Client: What is the target, and where does the binder sit?

Consultant: It is the phosphoribosyltransferase domain of a competence protein F homolog from Geomicrobium. The binder, an antibody Fv, covers helices, loops and strands where acidic side chains lie among hydrophobic ones. The structures and binding effects discussed here, however plausible, are computed rather than measured.

Client: The target sequence is: MCLDCVRWEKSTYWSNKLSRNVSLLSYNNWAQDFVARFKFRRDVVLAKAFEQELKRMYARNFNQHLIVPIPLSEKRMIERGFNQSEVIARCIRTNITDVLIRVIHEEKTSKKLRWQRVAGRSRPFEVTDRKSVMLKNVVLVDDIYTTGATVRKAATVLLEAGATSVSSMTLFRS

The starting design is: VH: QVQLVQSGPEVKKPGTSMKISCKASGFTFSNYISQWVRQARGQRLEWIGWIFLSSGYTNYAQKFQERVTITRDMSTSTAYMELSSLRSEDTAVYYCAASHRNSGGFDYWGQGTLVTVSS VL: DIQMTQSPSSLSASVGDRVTITCRASQSIDVVLNWYQQKPGRAPKLLIYAAAILKSGVPSRFSGSGSGTDFTLTISSLQPEDFATYYCQQNYKGTWTFGQGTKLEIK

Predicted complex (target, then binder):
Amino acid sequence: MCLDCVRWEKSTYWSNKLSRNVSLLSYNNWAQDFVARFKFRRDVVLAKAFEQELKRMYARNFNQHLIVPIPLSEKRMIERGFNQSEVIARCIRTNITDVLIRVIHEEKTSKKLRWQRVAGRSRPFEVTDRKSVMLKNVVLVDDIYTTGATVRKAATVLLEAGATSVSSMTLFRS
Amino acid sequence: QVQLVQSGPEVKKPGTSMKISCKASGFTFSNYISQWVRQARGQRLEWIGWIFLSSGYTNYAQKFQERVTITRDMSTSTAYMELSSLRSEDTAVYYCAASHRNSGGFDYWGQGTLVTVSS
Amino acid sequence: DIQMTQSPSSLSASVGDRVTITCRASQSIDVVLNWYQQKPGRAPKLLIYAAAILKSGVPSRFSGSGSGTDFTLTISSLQPEDFATYYCQQNYKGTWTFGQGTKLEIK
């Protein structure tokens, strides 16, 4: 299987929160085998290898959108040392809008907050600069799209901050 | 414009403590990690520790664990590093730096604070 | 802690030369390797993070590569402003260390 066999994912439409998602690669057995053969870190190496395809996908689908990477939690950032979504975003454009943080709720939180997590209503993100996203079209960048839950939660807080629309762009889709 | 402005040079006696302030402007304070690094004359850069400015969560290099405290004041956008039980080998230029919590590098650096420890 | 060893410790070169500096980690650090430039009396300046990603505003003559234990910084055509000391730094899993530096001098 060649590298150009996986180019586009069909758009996924989200009527209330996420306008659409576009992914560069399907995370199938071929993609997994390719990554294993090179024995490099997967997302950074692949992002650089597909830099031109990522730029074209952005220009075709999300031209002039603010690029907002999905943040890591503090714990994950300590463990990893860099944010893969930020690296992918930087491969698209040197100027990105890094305005999301992943909020750590204290483990001593009330039963109400635990209930919200069980009910699927957790709000793991905050927008740290509302003015920068007000009335703007935003594309979220993440490494992989699965159910869309992460990007929908991020889109919710961006729309509440005054963004006109929120879409997503990922390296992989499973 | 992003700035990190550190407090001025200090001359200290062995066994005392020193505390350096680092006032930030030009960025949303809670988006950043305050990093602390020192460099003795002719030596390599040495990482001391960091604090996540949003949560106050800290981590220190093992060498400094028993002597260092890093804190922040959200209302003044200022981070502090205090080193106790000073020794002559603690003589160095101390830097604060800021890294965006979503990236891996030290994007912005203060001007440095010379701390001289001598009897 | 993870030890970072740079090579060479010093290097003389002329404007226009291609320069390569290496950094070896004592154990695998994946791609969690940053490069800094420091001029005398000044704070370091970030050039490259995640082994290969240029910081915004850094000239394209700078490039980084490597993963695991072996990393390189390359300056494709040396300019007068590039004479400085260069440091690698790892921040893998919350333990952060710098290399000893490579001083790049004018020939």

How do they meet?

Consultant: Binder residues carry H: or L: for heavy or light chain, target residues have no prefix, and numbering is sequential along each chain. In CDR-H2, aromatic rings surround I78 and serines hydrogen-bond to E74. CDR-H3 reaches E74 and D98, while the light chain covers G81, F82 and the helix bearing E86.

Client: In round 1, with H:G104A and L:Y49N, would binding get stronger?

Consultant: No, predicted binding stays about the same, so neither is kept. H:104 only grazes M77 and G81 either way. Framework residue L:Y49 hydrogen-bonds to E86 and R90, whereas the shorter asparagine makes no lasting contact. L:I53 gains packing against R90, which may compensate.

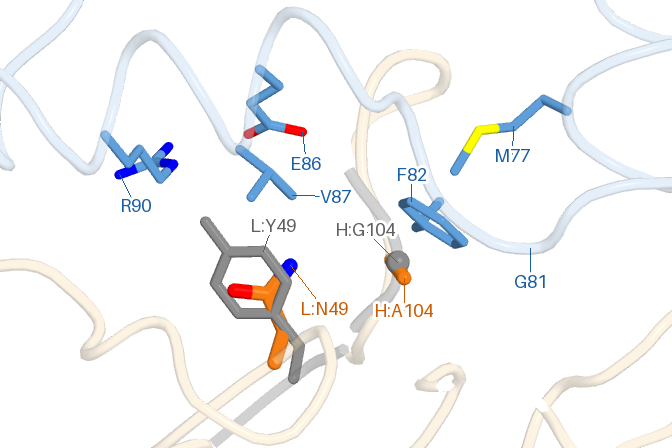
L:Y49N and H:G104A near M77, G81, E86 and R90, with old side chains gray, new ones orange and target residues blue. Each close-up shows one of several predicted models, with close polar atoms joined by dashes; the text goes by what most predictions agree on, which may be fewer bonds.

Client: Where does round 2, with H:H100Y, H:S103L, L:V32D and L:S56Q, land relative to the working design?

Consultant: Far below it in the predictions, with no reliable placement on the target. Previously H:H100 hydrogen-bonds to D98, and L:V32 rests against G81 and F82. Burying an aspartate beside that phenyl ring could be costly, but no single substitution can be blamed.

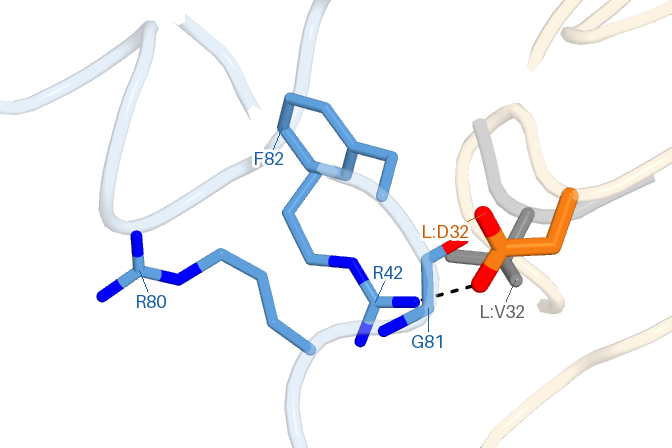
L:V32D beside R42, R80, G81 and F82.

Client: What are round 3's H:N31Y, H:S55N, H:R101M and L:A52Q likely to do to binding?

Consultant: Likely diminish it greatly; the modelled complex is uncertain. In the working design, H:N31 hydrogen-bonds to T128 and H:S55 to E74, while H:R101 forms a salt bridge with E74 and bonds to the R102 backbone. Methionine cannot replace arginine's polar interactions, which may contribute.

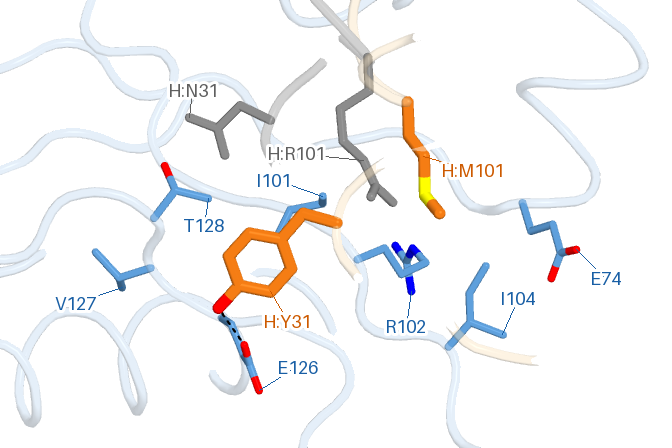
H:R101M and H:N31Y with E74, I101, R102 and T128.

Client: Does round 4, with H:S30R and L:Y92H, bind less or more avidly?

Consultant: More avidly, as predicted, and both join the working design. In CDR-H1, H:S30 hardly reaches T128; the longer, positive arginine lies against it and forms a salt bridge with E126. L:92 has no stable contact either way, and L:N91 loses its bond to G81. The bridge is a plausible cause, though not isolated here.

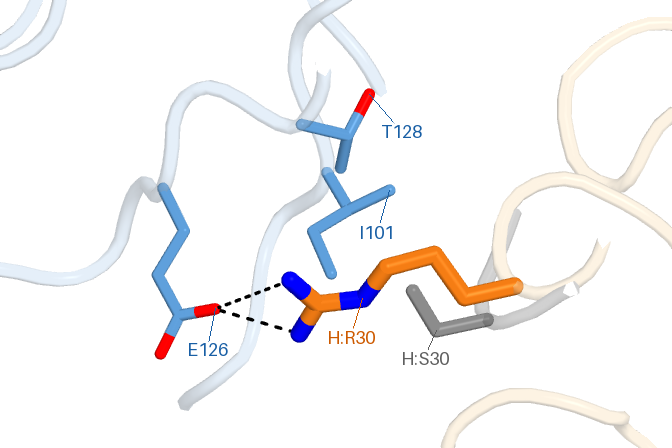
H:S30R near I101, E126 and T128.

Client: If round 5's H:S55G and L:I53V were the only differences, would binding remain the same?

Consultant: No, it is expected to decrease. Glycine lacks the hydroxyl that bonds to E74, and the shorter valine in CDR-L2 keeps V87 but loses K48. New light-chain packing at G81 and F82 apparently does not make up for this.

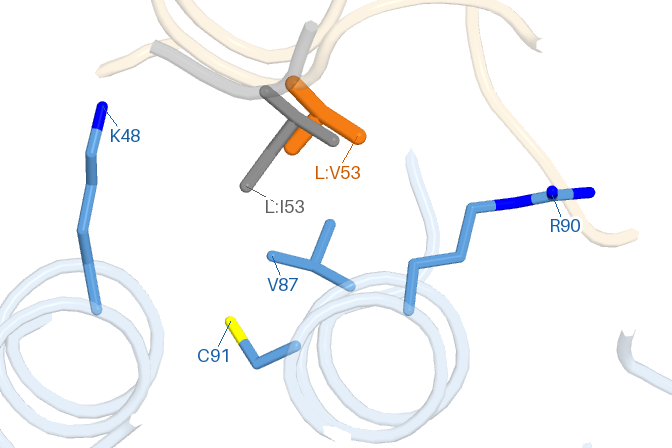
L:I53V among K48, V87, R90 and C91.

Client: After H:G104Q and L:Y49W in round 6, does the binder attach better?

Consultant: No, about as before by prediction, so neither carries forward. H:Q104 still only skims M77 and G81. Tryptophan gives up tyrosine's hydrogen bond to E86 but spreads across E86, V87 and R90, possibly an even trade.

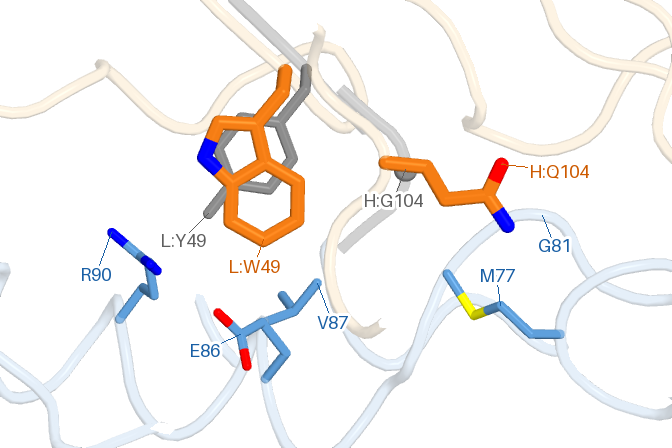
L:Y49W and H:G104Q with M77, G81, E86, V87 and R90.

Client: With round 7's H:R30S, H:F52Y, H:N102D and L:A50Y, would binding strengthen?

Consultant: No, it is predicted to weaken sharply, leaving no trustworthy pose. The arginine that pairs with E126 is gone. H:N102 normally touches P71 and hydrogen-bonds to D98, so aspartate might repel that acid. Added bulk at H:52, against E74 and I78, or at L:50, near V44 and V87, could also matter.

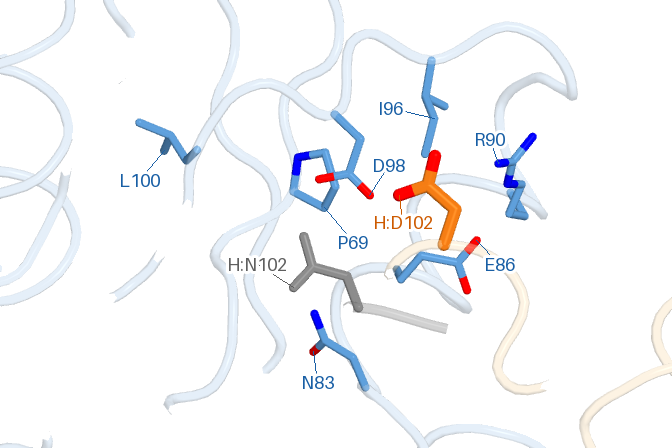
H:N102D, laid onto the earlier design's pose, near N83, E86, D98 and L100.

Client: Where does round 8, with L:V32A and L:I53M, stand against the working design?

Consultant: Above it in predicted binding, and both are kept. The smaller L:A32 retains G81 but releases F82, while L:M53 retains V87 but releases K48. Nearby, L:D30 meets F82, and L:N91 and L:H92 gain hydrogen bonds to the G81 and R80 backbones. Less bulk may let the light chain settle around this loop.

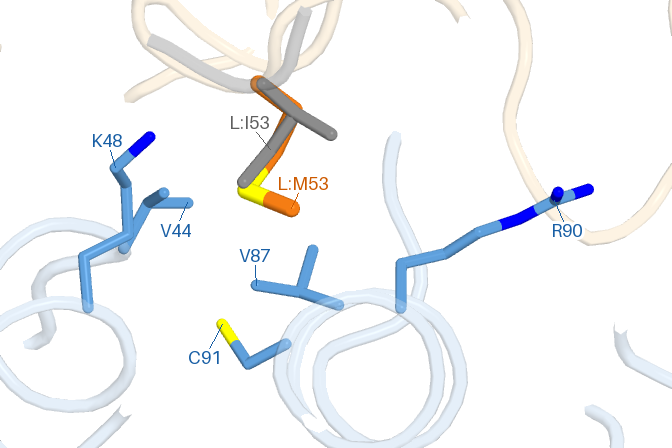
L:I53M among V44, K48, V87 and R90.

Client: What are H:D107G and L:D30G likely to do in round 9?

Consultant: Likely nothing to modelled binding, and neither is adopted. H:107 has no consistent contact before or after. L:G30 loses the aspartate's contact with F82, but L:A50 picks up that ring, and other gains and losses seem to cancel.

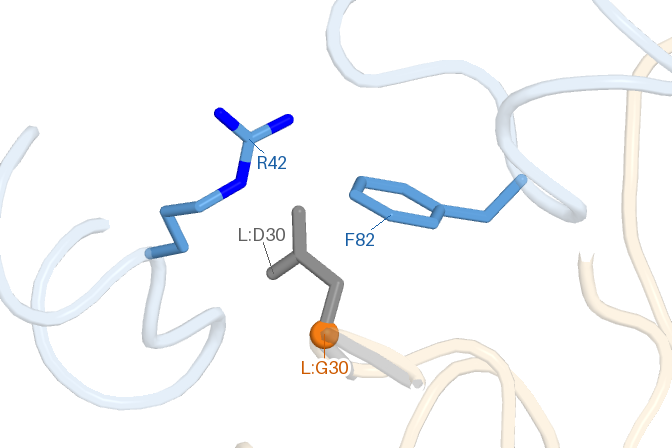
L:D30G beside R42 and F82.

Client: Is round 10, with H:R30L and L:S56T, less or more avid?

Consultant: Equally avid, as computed, so the working design stands. Leucine loses the E126 bridge and the T128 contact, while L:56, formerly just brushing T94, now hydrogen-bonds to R90. Either these offset each other or the bridge matters less than round 4 suggests.

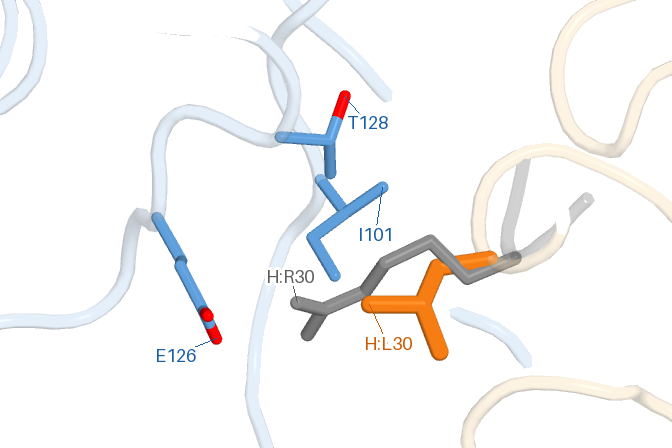
H:R30L near I101, E126 and T128.

Client: With only H:S55G, H:Y57F, H:H100S and L:Y49R changed in round 11, would binding hold steady?

Consultant: No, the prediction is a decrease. H:F57 still lies against I78, and H:S100 swaps packing for a hydrogen bond with D98. L:R49 turns a hydrogen bond with E86 into a salt bridge, but brings positive charge close to R90. H:G55 loses the E74 bond, as in round 5, making it a recurring suspect.

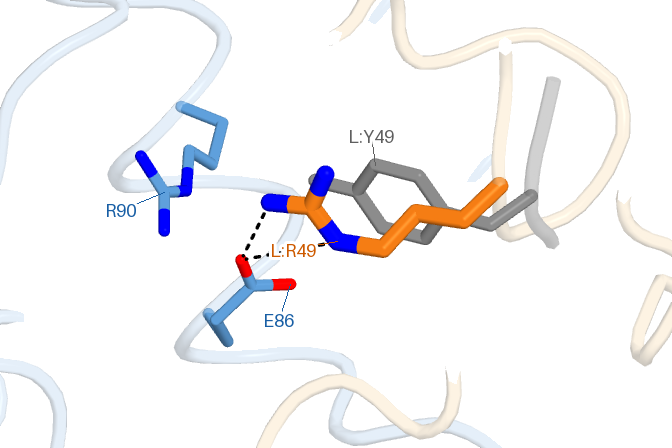
L:Y49R with E86 and R90.

Client: Does the binder attach better after round 12's H:N31L, H:L53N, L:D30G and L:V31A?

Consultant: Yes, it is predicted to attach better, and all four are kept. H:L31 stays against T128 but gives up hydrogen bonds to it and the D98 backbone. H:53 has no persistent contact either way. L:G30 leaves F82, L:A31 keeps F82 but leaves V44, and L:A50 gains F82. These contacts, mostly losses, do not readily explain the improvement.

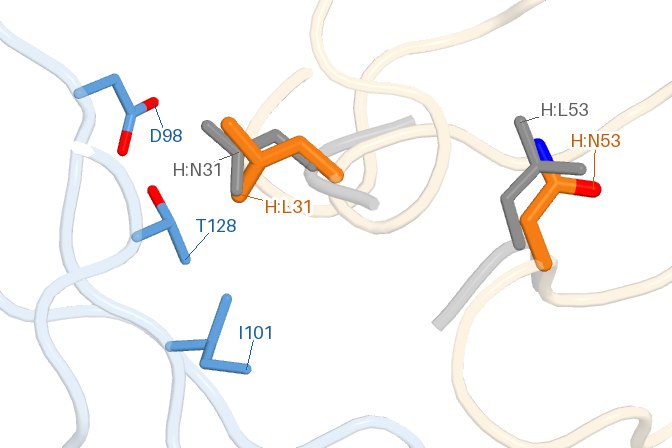
H:N31L and H:L53N with D98, I101 and T128.

Client: Would H:H100K, L:A31H, L:M53I and L:G94W strengthen binding in round 13?

Consultant: No, predicted binding weakens greatly. H:K100 loses D98 despite the opposite charge. L:31 leaves F82 and L:53 leaves V44, V87 and R90, both ending up near T94, which suggests a shifted pose. L:W94 meets M77, but CDR-L3's backbone bonds from L:94 to I78 and L:K93 to E79 disappear. Tryptophan may not fit where glycine allows a close approach.

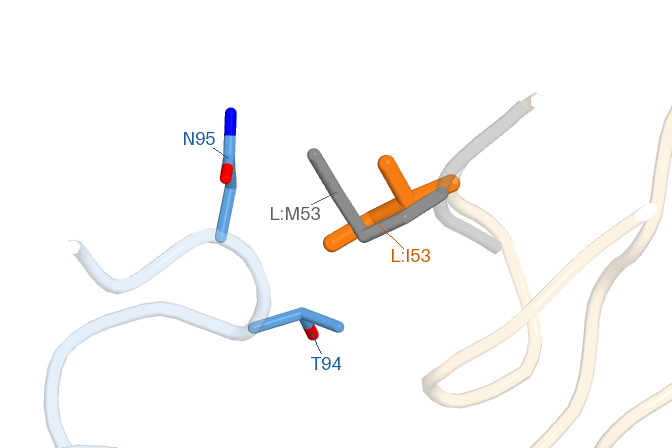
L:M53I near T94 and N95, with the old binder laid onto the new pose.

Client: Where do H:S103D and L:N91Y place round 14 relative to the working design?

Consultant: Far below it by prediction, without a dependable pose. H:S103 sits against E86, so aspartate could set two negative charges together. L:N91 hydrogen-bonds to the G81 backbone, where a tyrosine ring may lack room. Either or both could be responsible.

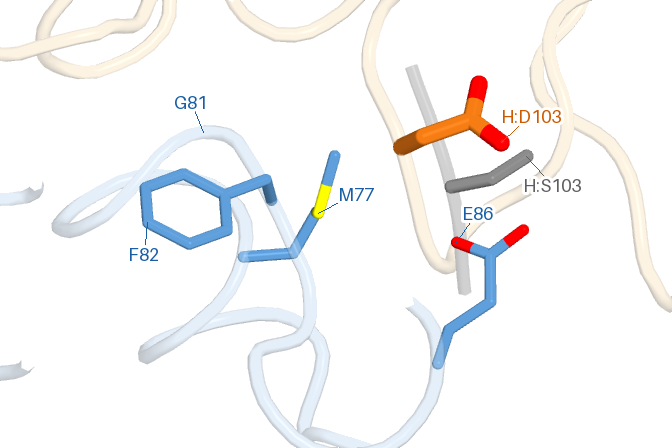
H:S103D beside M77, G81, F82 and E86.

Client: What is the likely effect of round 15's H:S99A and L:T95R?

Consultant: Likely none on computed binding, so neither is retained. Neither position engages the target steadily, before or after. H:N102 and L:H92 gain hydrogen bonds to the N83 and E79 backbones, without evident benefit.

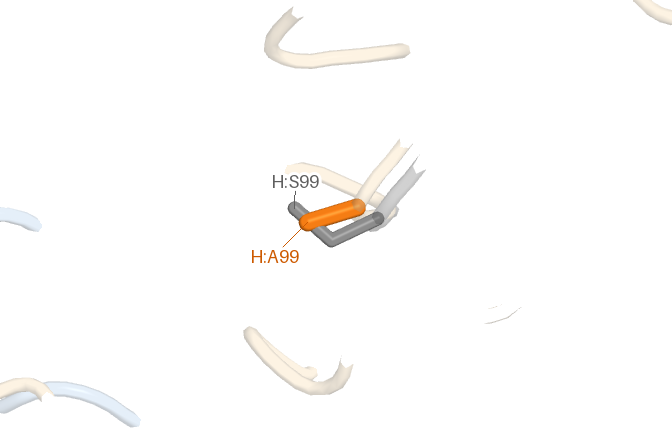
H:S99A, with no target residue close enough to draw.

Client: Do H:Y57R and L:A31I make round 16 bind less or more avidly?

Consultant: Equally avidly in the model, and the working design stays. Arginine preserves tyrosine's contact with I78, perhaps through its hydrocarbon stem. L:I31 adds V44 to its F82 contact, but L:A50 loses F82 and H:N102 lets go of D98.

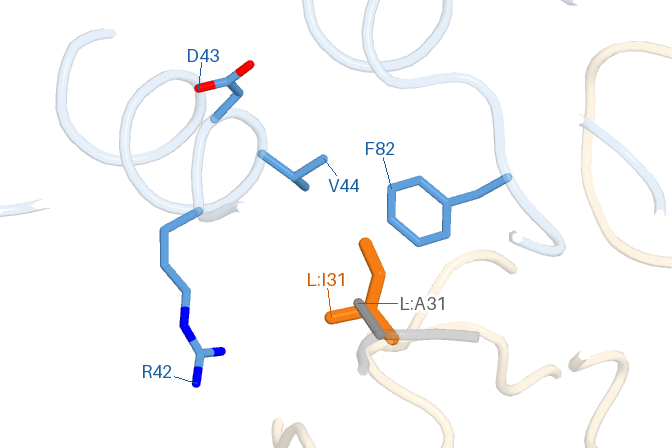
L:A31I near R42, D43, V44 and F82.

Client: If round 17 differed only by H:R101H, L:A32N, L:Y49S and L:G94D, would binding remain the same?

Consultant: No, it is predicted to fall. The shorter, mostly neutral H:H101 keeps I101 but loses the E74 salt bridge. L:S49 no longer reaches E86, and L:D94 loses the backbone bond to I78. L:N32 turns glancing contacts into packing against G81 and a bond to the R80 backbone, apparently too little to compensate.

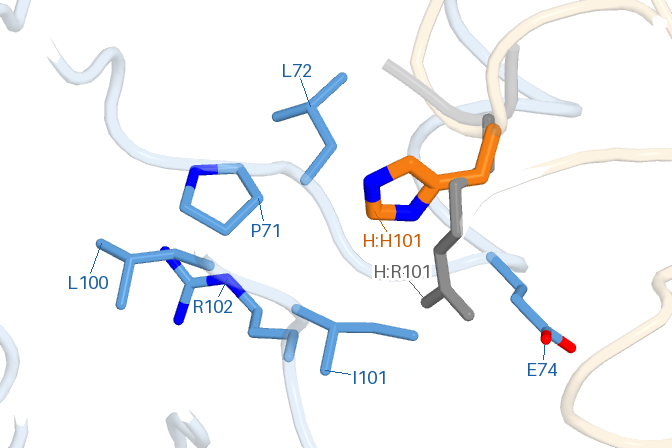
H:R101H among P71, L72, E74 and I101.

Client: Which design comes out best overall?

Consultant: The one from round 12, with far better predicted binding than the start and a confidently modelled interface. It carries H:S30R, H:N31L, H:L53N, L:D30G, L:V31A, L:V32A, L:I53M and L:Y92H.

Its sequence is: VH: QVQLVQSGPEVKKPGTSMKISCKASGFTFRLYISQWVRQARGQRLEWIGWIFNSSGYTNYAQKFQERVTITRDMSTSTAYMELSSLRSEDTAVYYCAASHRNSGGFDYWGQGTLVTVSS VL: DIQMTQSPSSLSASVGDRVTITCRASQSIGAALNWYQQKPGRAPKLLIYAAAMLKSGVPSRFSGSGSGTDFTLTISSLQPEDFATYYCQQNHKGTWTFGQGTKLEIK

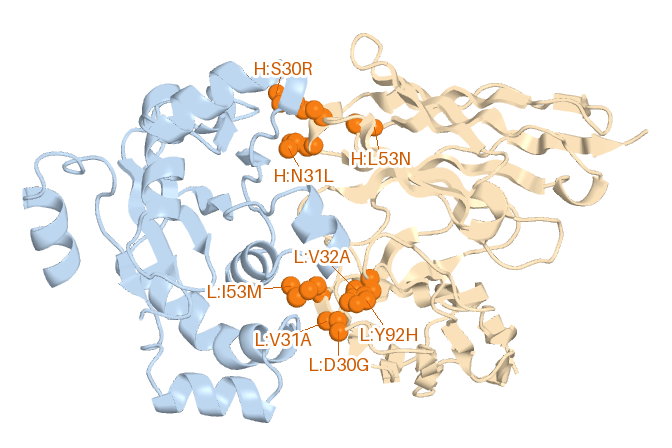
The whole final complex, with the target pale blue, the binder pale orange and side chains that differ from the start as orange spheres.

Client: What does this target want from a binder?

Consultant: The predictions favor hydrogen-bond donors and positive charge facing its acids: H:S54, H:S55 and H:R101 at E74, H:N102 at D98 and, less clearly, H:R30 at E126. H:W50, H:F52 and H:Y57 provide aromatic cover for I78, although H:57 tolerates arginine. H:H100 rests against D98, and H:L31 against T128.

On the light chain, they favor small residues at L:30 to L:32 around G81 and F82, though L:31 also accepts isoleucine, and a flexible hydrophobic L:M53 over V87. L:N91, L:K93 and L:G94 hold the target backbone between I78 and G81. L:49 is more permissive, accepting asparagine or tryptophan.

They disfavor designs that put aspartate beside D98, E86 or F82, remove the polar partners of E74, or enlarge L:91 or L:94. Because every round combines substitutions, each preference at a single position remains an inference.